Mutating a minibinder against a Paenibacillus acetyltransferase

A histidine projects from a helix beside the first strand of the target, a GNAT family N-acetyltransferase from Paenibacillus. Its ring can both pack against side chains and form hydrogen bonds, and it marks the site addressed here by an 85-residue minibinder. All structures and mutation effects are computed predictions, not measurements.

Target sequence: MIMIRPLTEADLEQHLQLCSALDQESEFMLLEPDERTTSVEQHRFINQPLMDAEHSTILVAEDEGRLVGHLVAQGSELARIRHSVYLVIGVLREYSNQGLGSQLFGALEHWRQANHITRLELTVMAHNEAALALYTKQGFDIEGVKRNSIRIRGQCMDEYYMARIFVE

Starting binder: MRPRRSERLHARRLLAARRYDEDGKYSASETFEEDGKTITVTLDLDERGNPNAVTVNERDPSGRSKALVWVLYNPTEAEVDEFLA

The binder's fourth strand pairs with the target's first, with backbone hydrogen bonds from binder Val71 and Tyr73 to target Ile4 and Ile2, respectively. Binder Asp44, Ala53 and Val69 gather around the histidine, target His110. The starting design is the first reference, and each design is built on, and compared with, the reference of the moment. Mutations are always in the binder.

Design 1. Note that Asp44 to Thr, Thr55 to Gln and Glu79 to Ile together weaken predicted affinity. Binder Gln55 gains a hydrogen bond to target His110, which the threonine only grazed, while binder Thr44 and Ile79 still meet target His110 and Met1, respectively. The contacts do not explain the loss, and an added hydrogen bond evidently guarantees nothing.

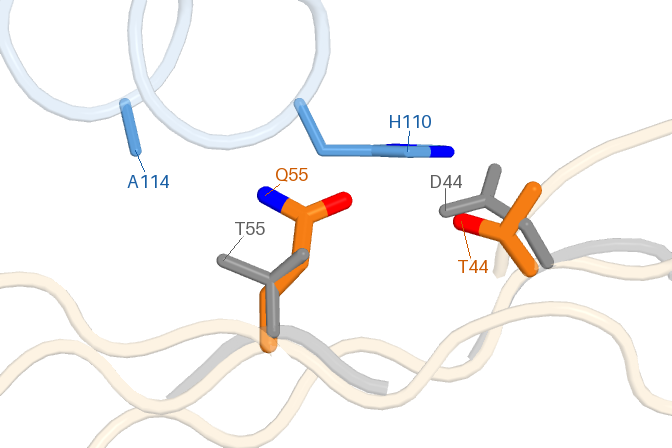
Thr55 to Gln and Asp44 to Thr near target His110 and Ala114, with old side chains gray, new ones orange and target residues blue. These views use one predicted model apiece and draw its polar contacts as dashes; the text counts only contacts that most of the models share.

Design 2. Consider Met1 to Gln, Thr55 to Ile and Leu72 to Tyr, which worsen modelled binding. The binder's first residue moves from target Thr8 to Arg5, and its Tyr72 keeps the leucine's partners. Target His110 gains packing from binder Ile55 and a hydrogen bond from binder Asp44, so again a design fares worse despite more contact with the histidine.

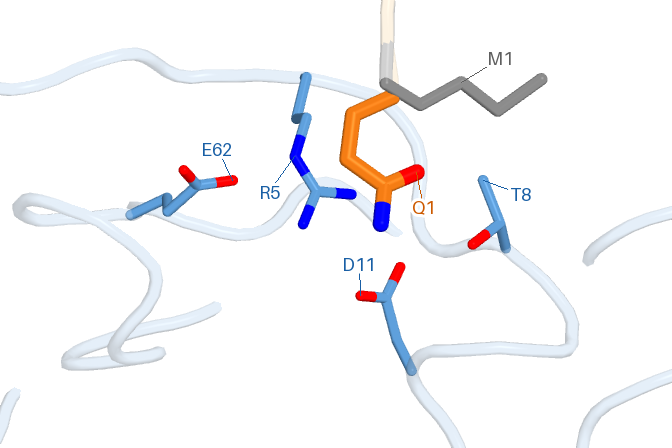
Met1 to Gln, with target Arg5, Thr8, Asp11 and Glu62.

Design 3. Val69 to Phe, Val71 to Gly and Pro75 to Trp seem to diminish predicted affinity sharply, leaving no reliable placement for the binder. Phenylalanine may crowd the valine's spot against target His110 and Trp111, while glycine removes the side chain facing target Ala107 and may loosen the paired strand. The bulky tryptophan could also contribute.

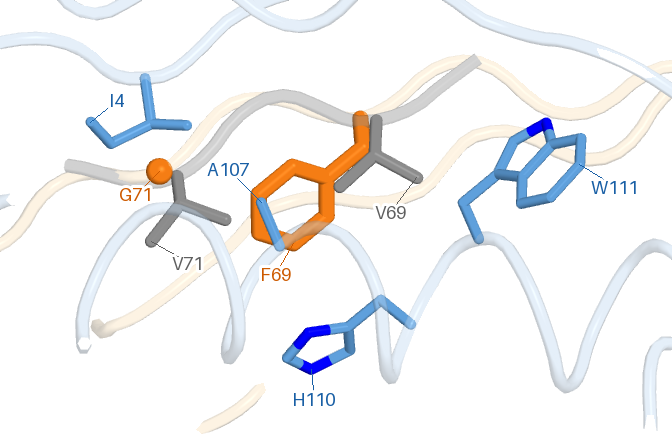
Val69 to Phe and Val71 to Gly, with target Ile4, Ala107, His110 and Trp111.

Design 4. Asn74 to Gly probably makes a better binder, by the prediction. Neither residue steadily touches the target, but neighbouring binder Pro75 now rests on target Met1. Glycine allows unusual backbone angles and may ease the turn out of the paired strand. This design becomes the reference.

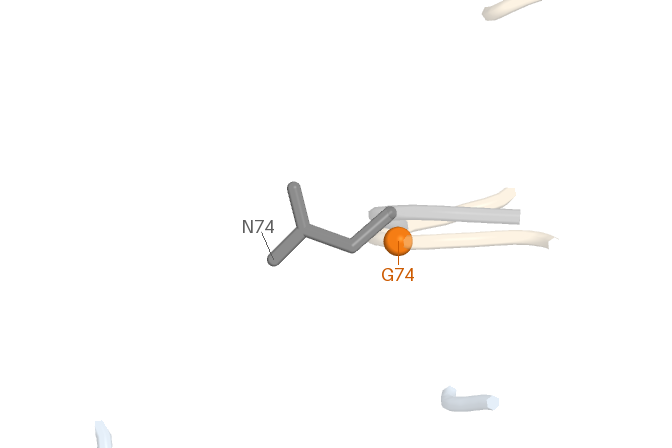
Asn74 to Gly, with no target residue near enough to draw.

Design 5. Note that Tyr73 to Phe with Phe83 to Tyr greatly weakens computed affinity. Binder Phe73 keeps the strand pairing but, lacking a hydroxyl, loses the hydrogen bond to the backbone of target Gln103. It also trades target Ile4 for Leu100. Binder Tyr83 stays on target Met3, so position 73 is the likelier cause, though it is not isolated.

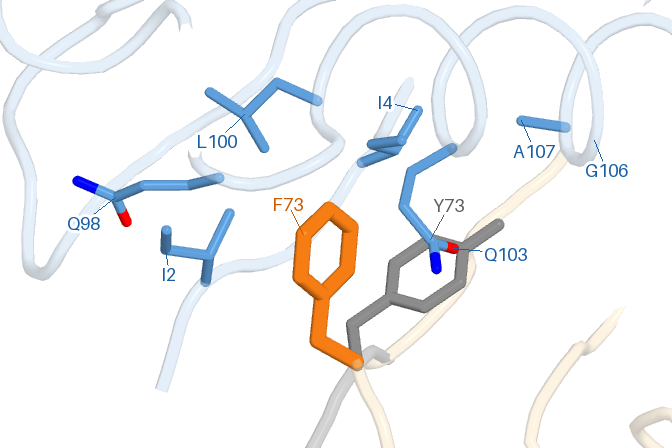
Tyr73 to Phe, with target residues including Ile2, Ile4, Leu100 and Gln103.

Design 6. Consider Ala67 to Val, Tyr73 to Phe and Glu79 to Arg, which severely worsen expected binding. The complex is too uncertain to read new contacts from. The hydroxyl that reached target Gln103 is missing again, but extra bulk near target Trp111 or the reversed charge beside target Met1 could matter too.

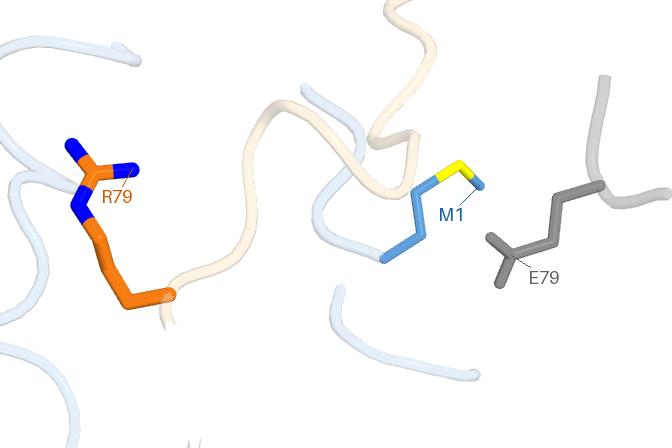
Glu79 to Arg beside target Met1, with the variant laid onto the earlier design's pose.

Design 7. Asn57 to Tyr, Ser65 to Thr and Glu79 to Ser seem to diminish modelled affinity greatly. In the reference, the first two positions only brush target Ala114 and Glu54, and the third leans on target Met1. No dependable pose emerges, and these modest contacts do not reveal why.

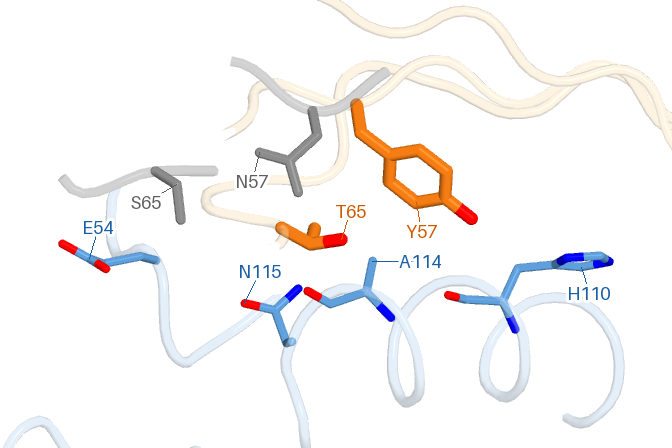
Asn57 to Tyr and Ser65 to Thr, overlaid on the earlier pose near target Glu54, His110, Ala114 and Asn115.

Design 8. Glu79 to Asp is probably neutral for predicted binding. The shorter side chain keeps both its negative charge and its contact with target Met1, suggesting that exact length matters little here. The reference keeps its glutamate.

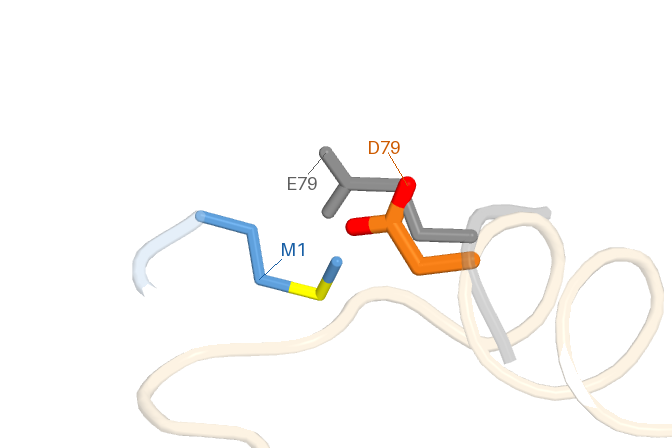
Glu79 to Asp beside target Met1.

Design 9. Note that Met1 to Ile, Arg64 to Val and Tyr73 to Asn greatly weaken expected affinity. The binder cannot be placed with confidence. Asparagine lacks the ring that lay against target Ile2, Ile4 and Gln103, and valine lacks arginine's charge beside target Glu54. Either loss could contribute.

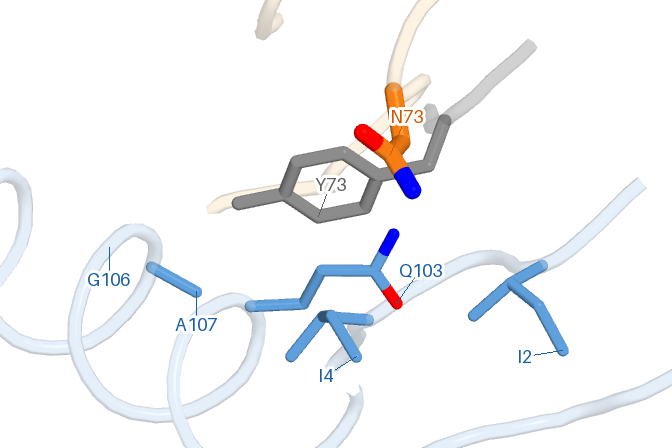
Tyr73 to Asn, overlaid on the earlier pose near target Ile2, Ile4 and Gln103.

Design 10. Consider Met1 to Ile with Arg64 to Glu, which worsens computed binding. Binder Ile1 settles against target Arg5 and Thr8, where methionine made only glancing contacts. Binder Glu64, however, hardly reaches target Glu54, the arginine's partner. Losing a positive charge beside that acid is a plausible cause, and also fits design 9.

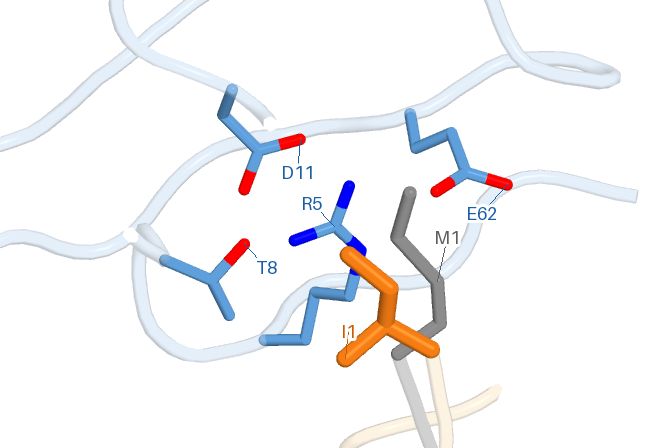
Met1 to Ile, with target Arg5, Thr8, Asp11 and Glu62.

Design 11. Ala16 to Arg with Glu79 to Asp seems to leave predicted affinity intact. Position 16, in the binder's first helix, has no lasting target contact before or after, and the aspartate again meets target Met1. The reference is unchanged.

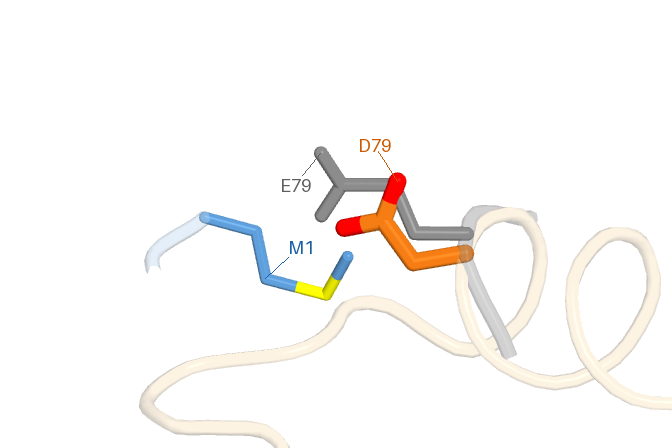
Glu79 to Asp next to target Met1.

Design 12. Pro75 to Tyr probably makes a far worse binder, as modelled. The proline sat on target Met1, and this mutation alone leaves no trustworthy pose. Proline's restricted backbone may shape the loop after the paired strand, or a large aromatic ring may not fit. Both readings agree with the tryptophan in design 3.

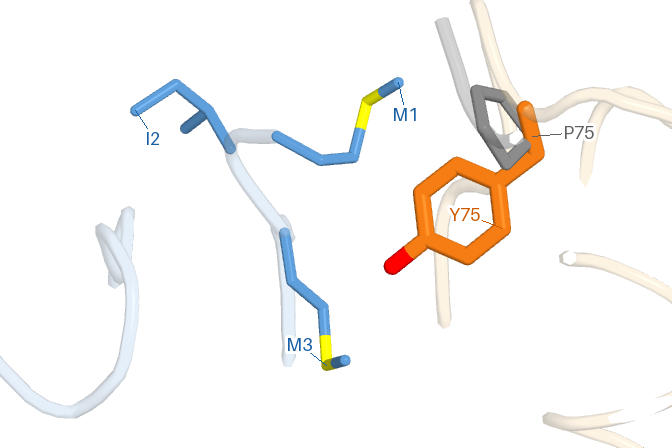
Pro75 to Tyr, with target Met1, Ile2 and Met3.

Design 13. Note that Ile39 to Val with Leu68 to Asp improves predicted affinity. Binder position 39 has no steady target contact, and binder Asp68 lies on target Pro6 as the leucine did. Binder Val69 exchanges target Trp111 for Leu59, while binder Pro75 loses its packing on target Met1. The binder may be seated a little differently, but neither mutation can be credited alone. Both enter the reference.

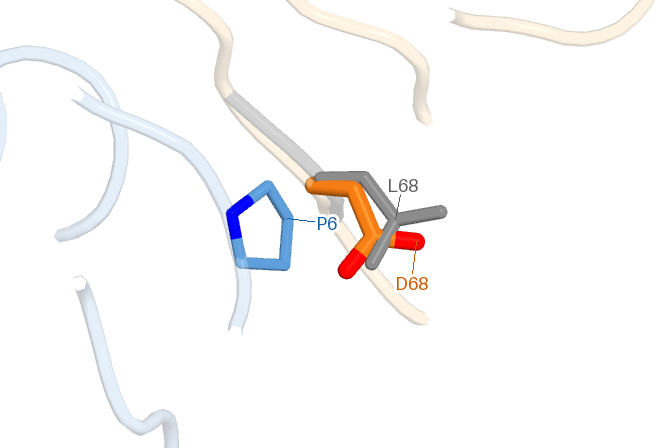
Leu68 to Asp beside target Pro6.

Design 14. Consider Glu79 to Asp on this new reference, which leaves modelled binding about the same. Contact with target Met1 persists, and binder Tyr73 loses its packing against target Ile2 at no evident cost. The reference stands.

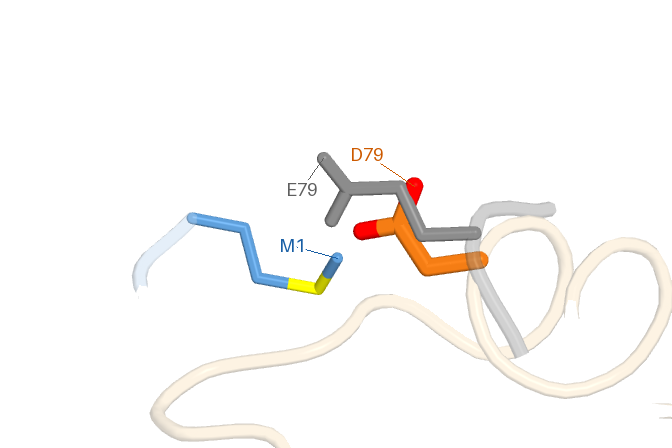
Glu79 to Asp, with target Met1.

Design 15. Asp23 to Asn with Glu79 to Asp seems to diminish computed affinity. Binder Asp79 still touches target Met1 and is neutral alone, which points to position 23. That loop residue has no stable target contact in either form, so any effect through charge or loop shape is conjecture.

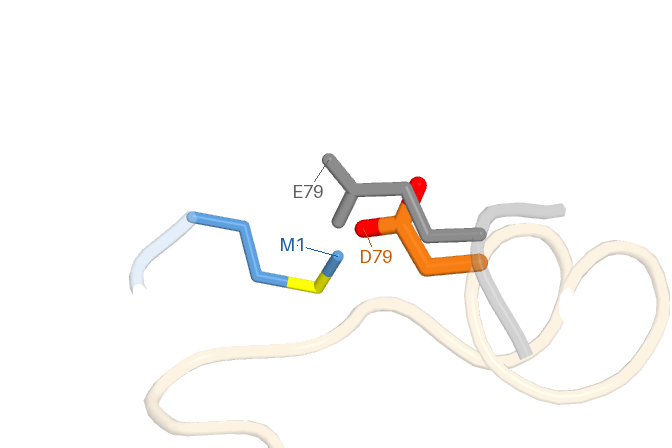
Glu79 to Asp near target Met1.

Design 16. Gly49 to Lys is probably neutral for expected binding. Neither residue engages the target consistently, and this binder loop appears to tolerate a long, charged side chain. The mutation is not kept.

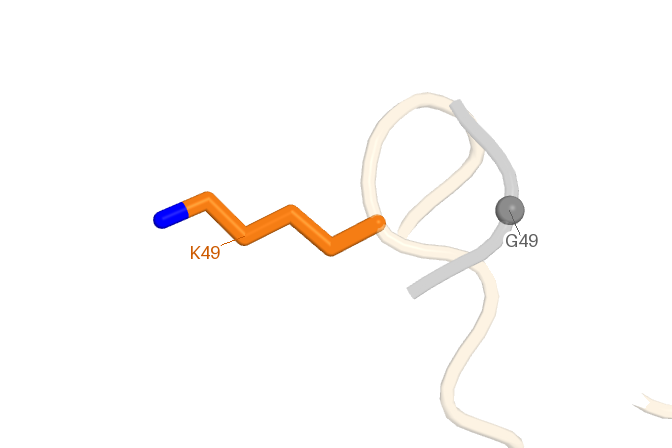
Gly49 to Lys, with the old binder laid onto the new pose and no target residue close enough to draw.

Design 17. Note that Ala17 to Glu, Asn52 to Phe and Glu79 to Asp together improve predicted affinity. Binder Asp79 remains on target Met1, and the other two positions make no steady target contact, so the contacts leave the gain unexplained. Since the aspartate is neutral alone, the gain presumably involves one or both of its companions. All three are kept.

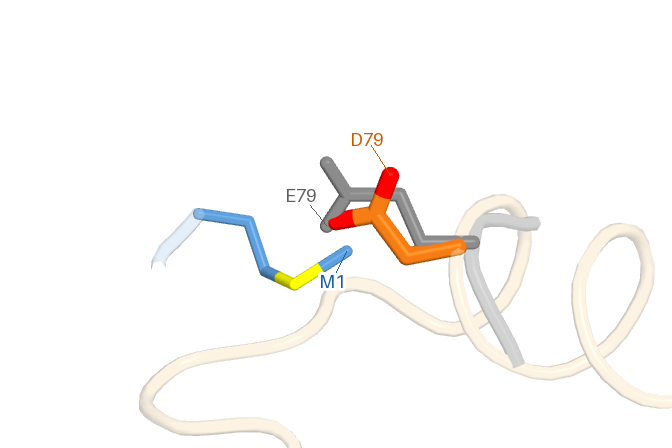
Glu79 to Asp alongside target Met1.

Design 17 is the best overall, with a confidently modelled interface and far better predicted binding than the start. It carries Ala17 to Glu, Ile39 to Val, Asn52 to Phe, Leu68 to Asp, Asn74 to Gly and Glu79 to Asp.

Final binder: MRPRRSERLHARRLLAERRYDEDGKYSASETFEEDGKTVTVTLDLDERGNPFAVTVNERDPSGRSKADVWVLYGPTEADVDEFLA

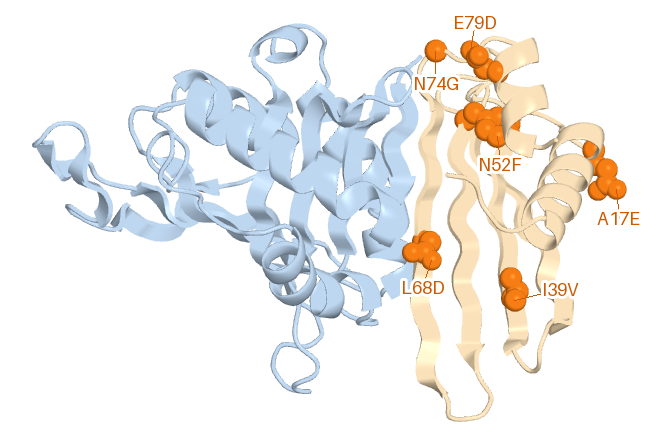
The final complex, with the target pale blue, the binder pale orange and side chains that differ from the start as orange spheres.

For this target, the predictions favor an interface carried by binder residues 64 to 73, with backbone pairing to target Ile2 and Ile4. Along that strand they favor Arg64 for a salt bridge to target Glu54, compact valines at 69 and 71, and Tyr73, whose ring packs while its hydroxyl reaches the backbone of target Gln103. These preferences are inferred from combined mutations. Binder Trp70, Leu72 and Phe83 supply hydrophobic packing along the target's first residues.

The clearest evidence, from single mutations, favors Gly74 followed by Pro75 in the binder's loop and allows either acid at 79. Binder Val39 with Asp68, and Glu17 with Phe52 and Asp79, are favored as groups. The predictions disfavor large aromatics at 75, and designs that replace Tyr73, remove the positive charge at 64 or enlarge position 55 against target His110.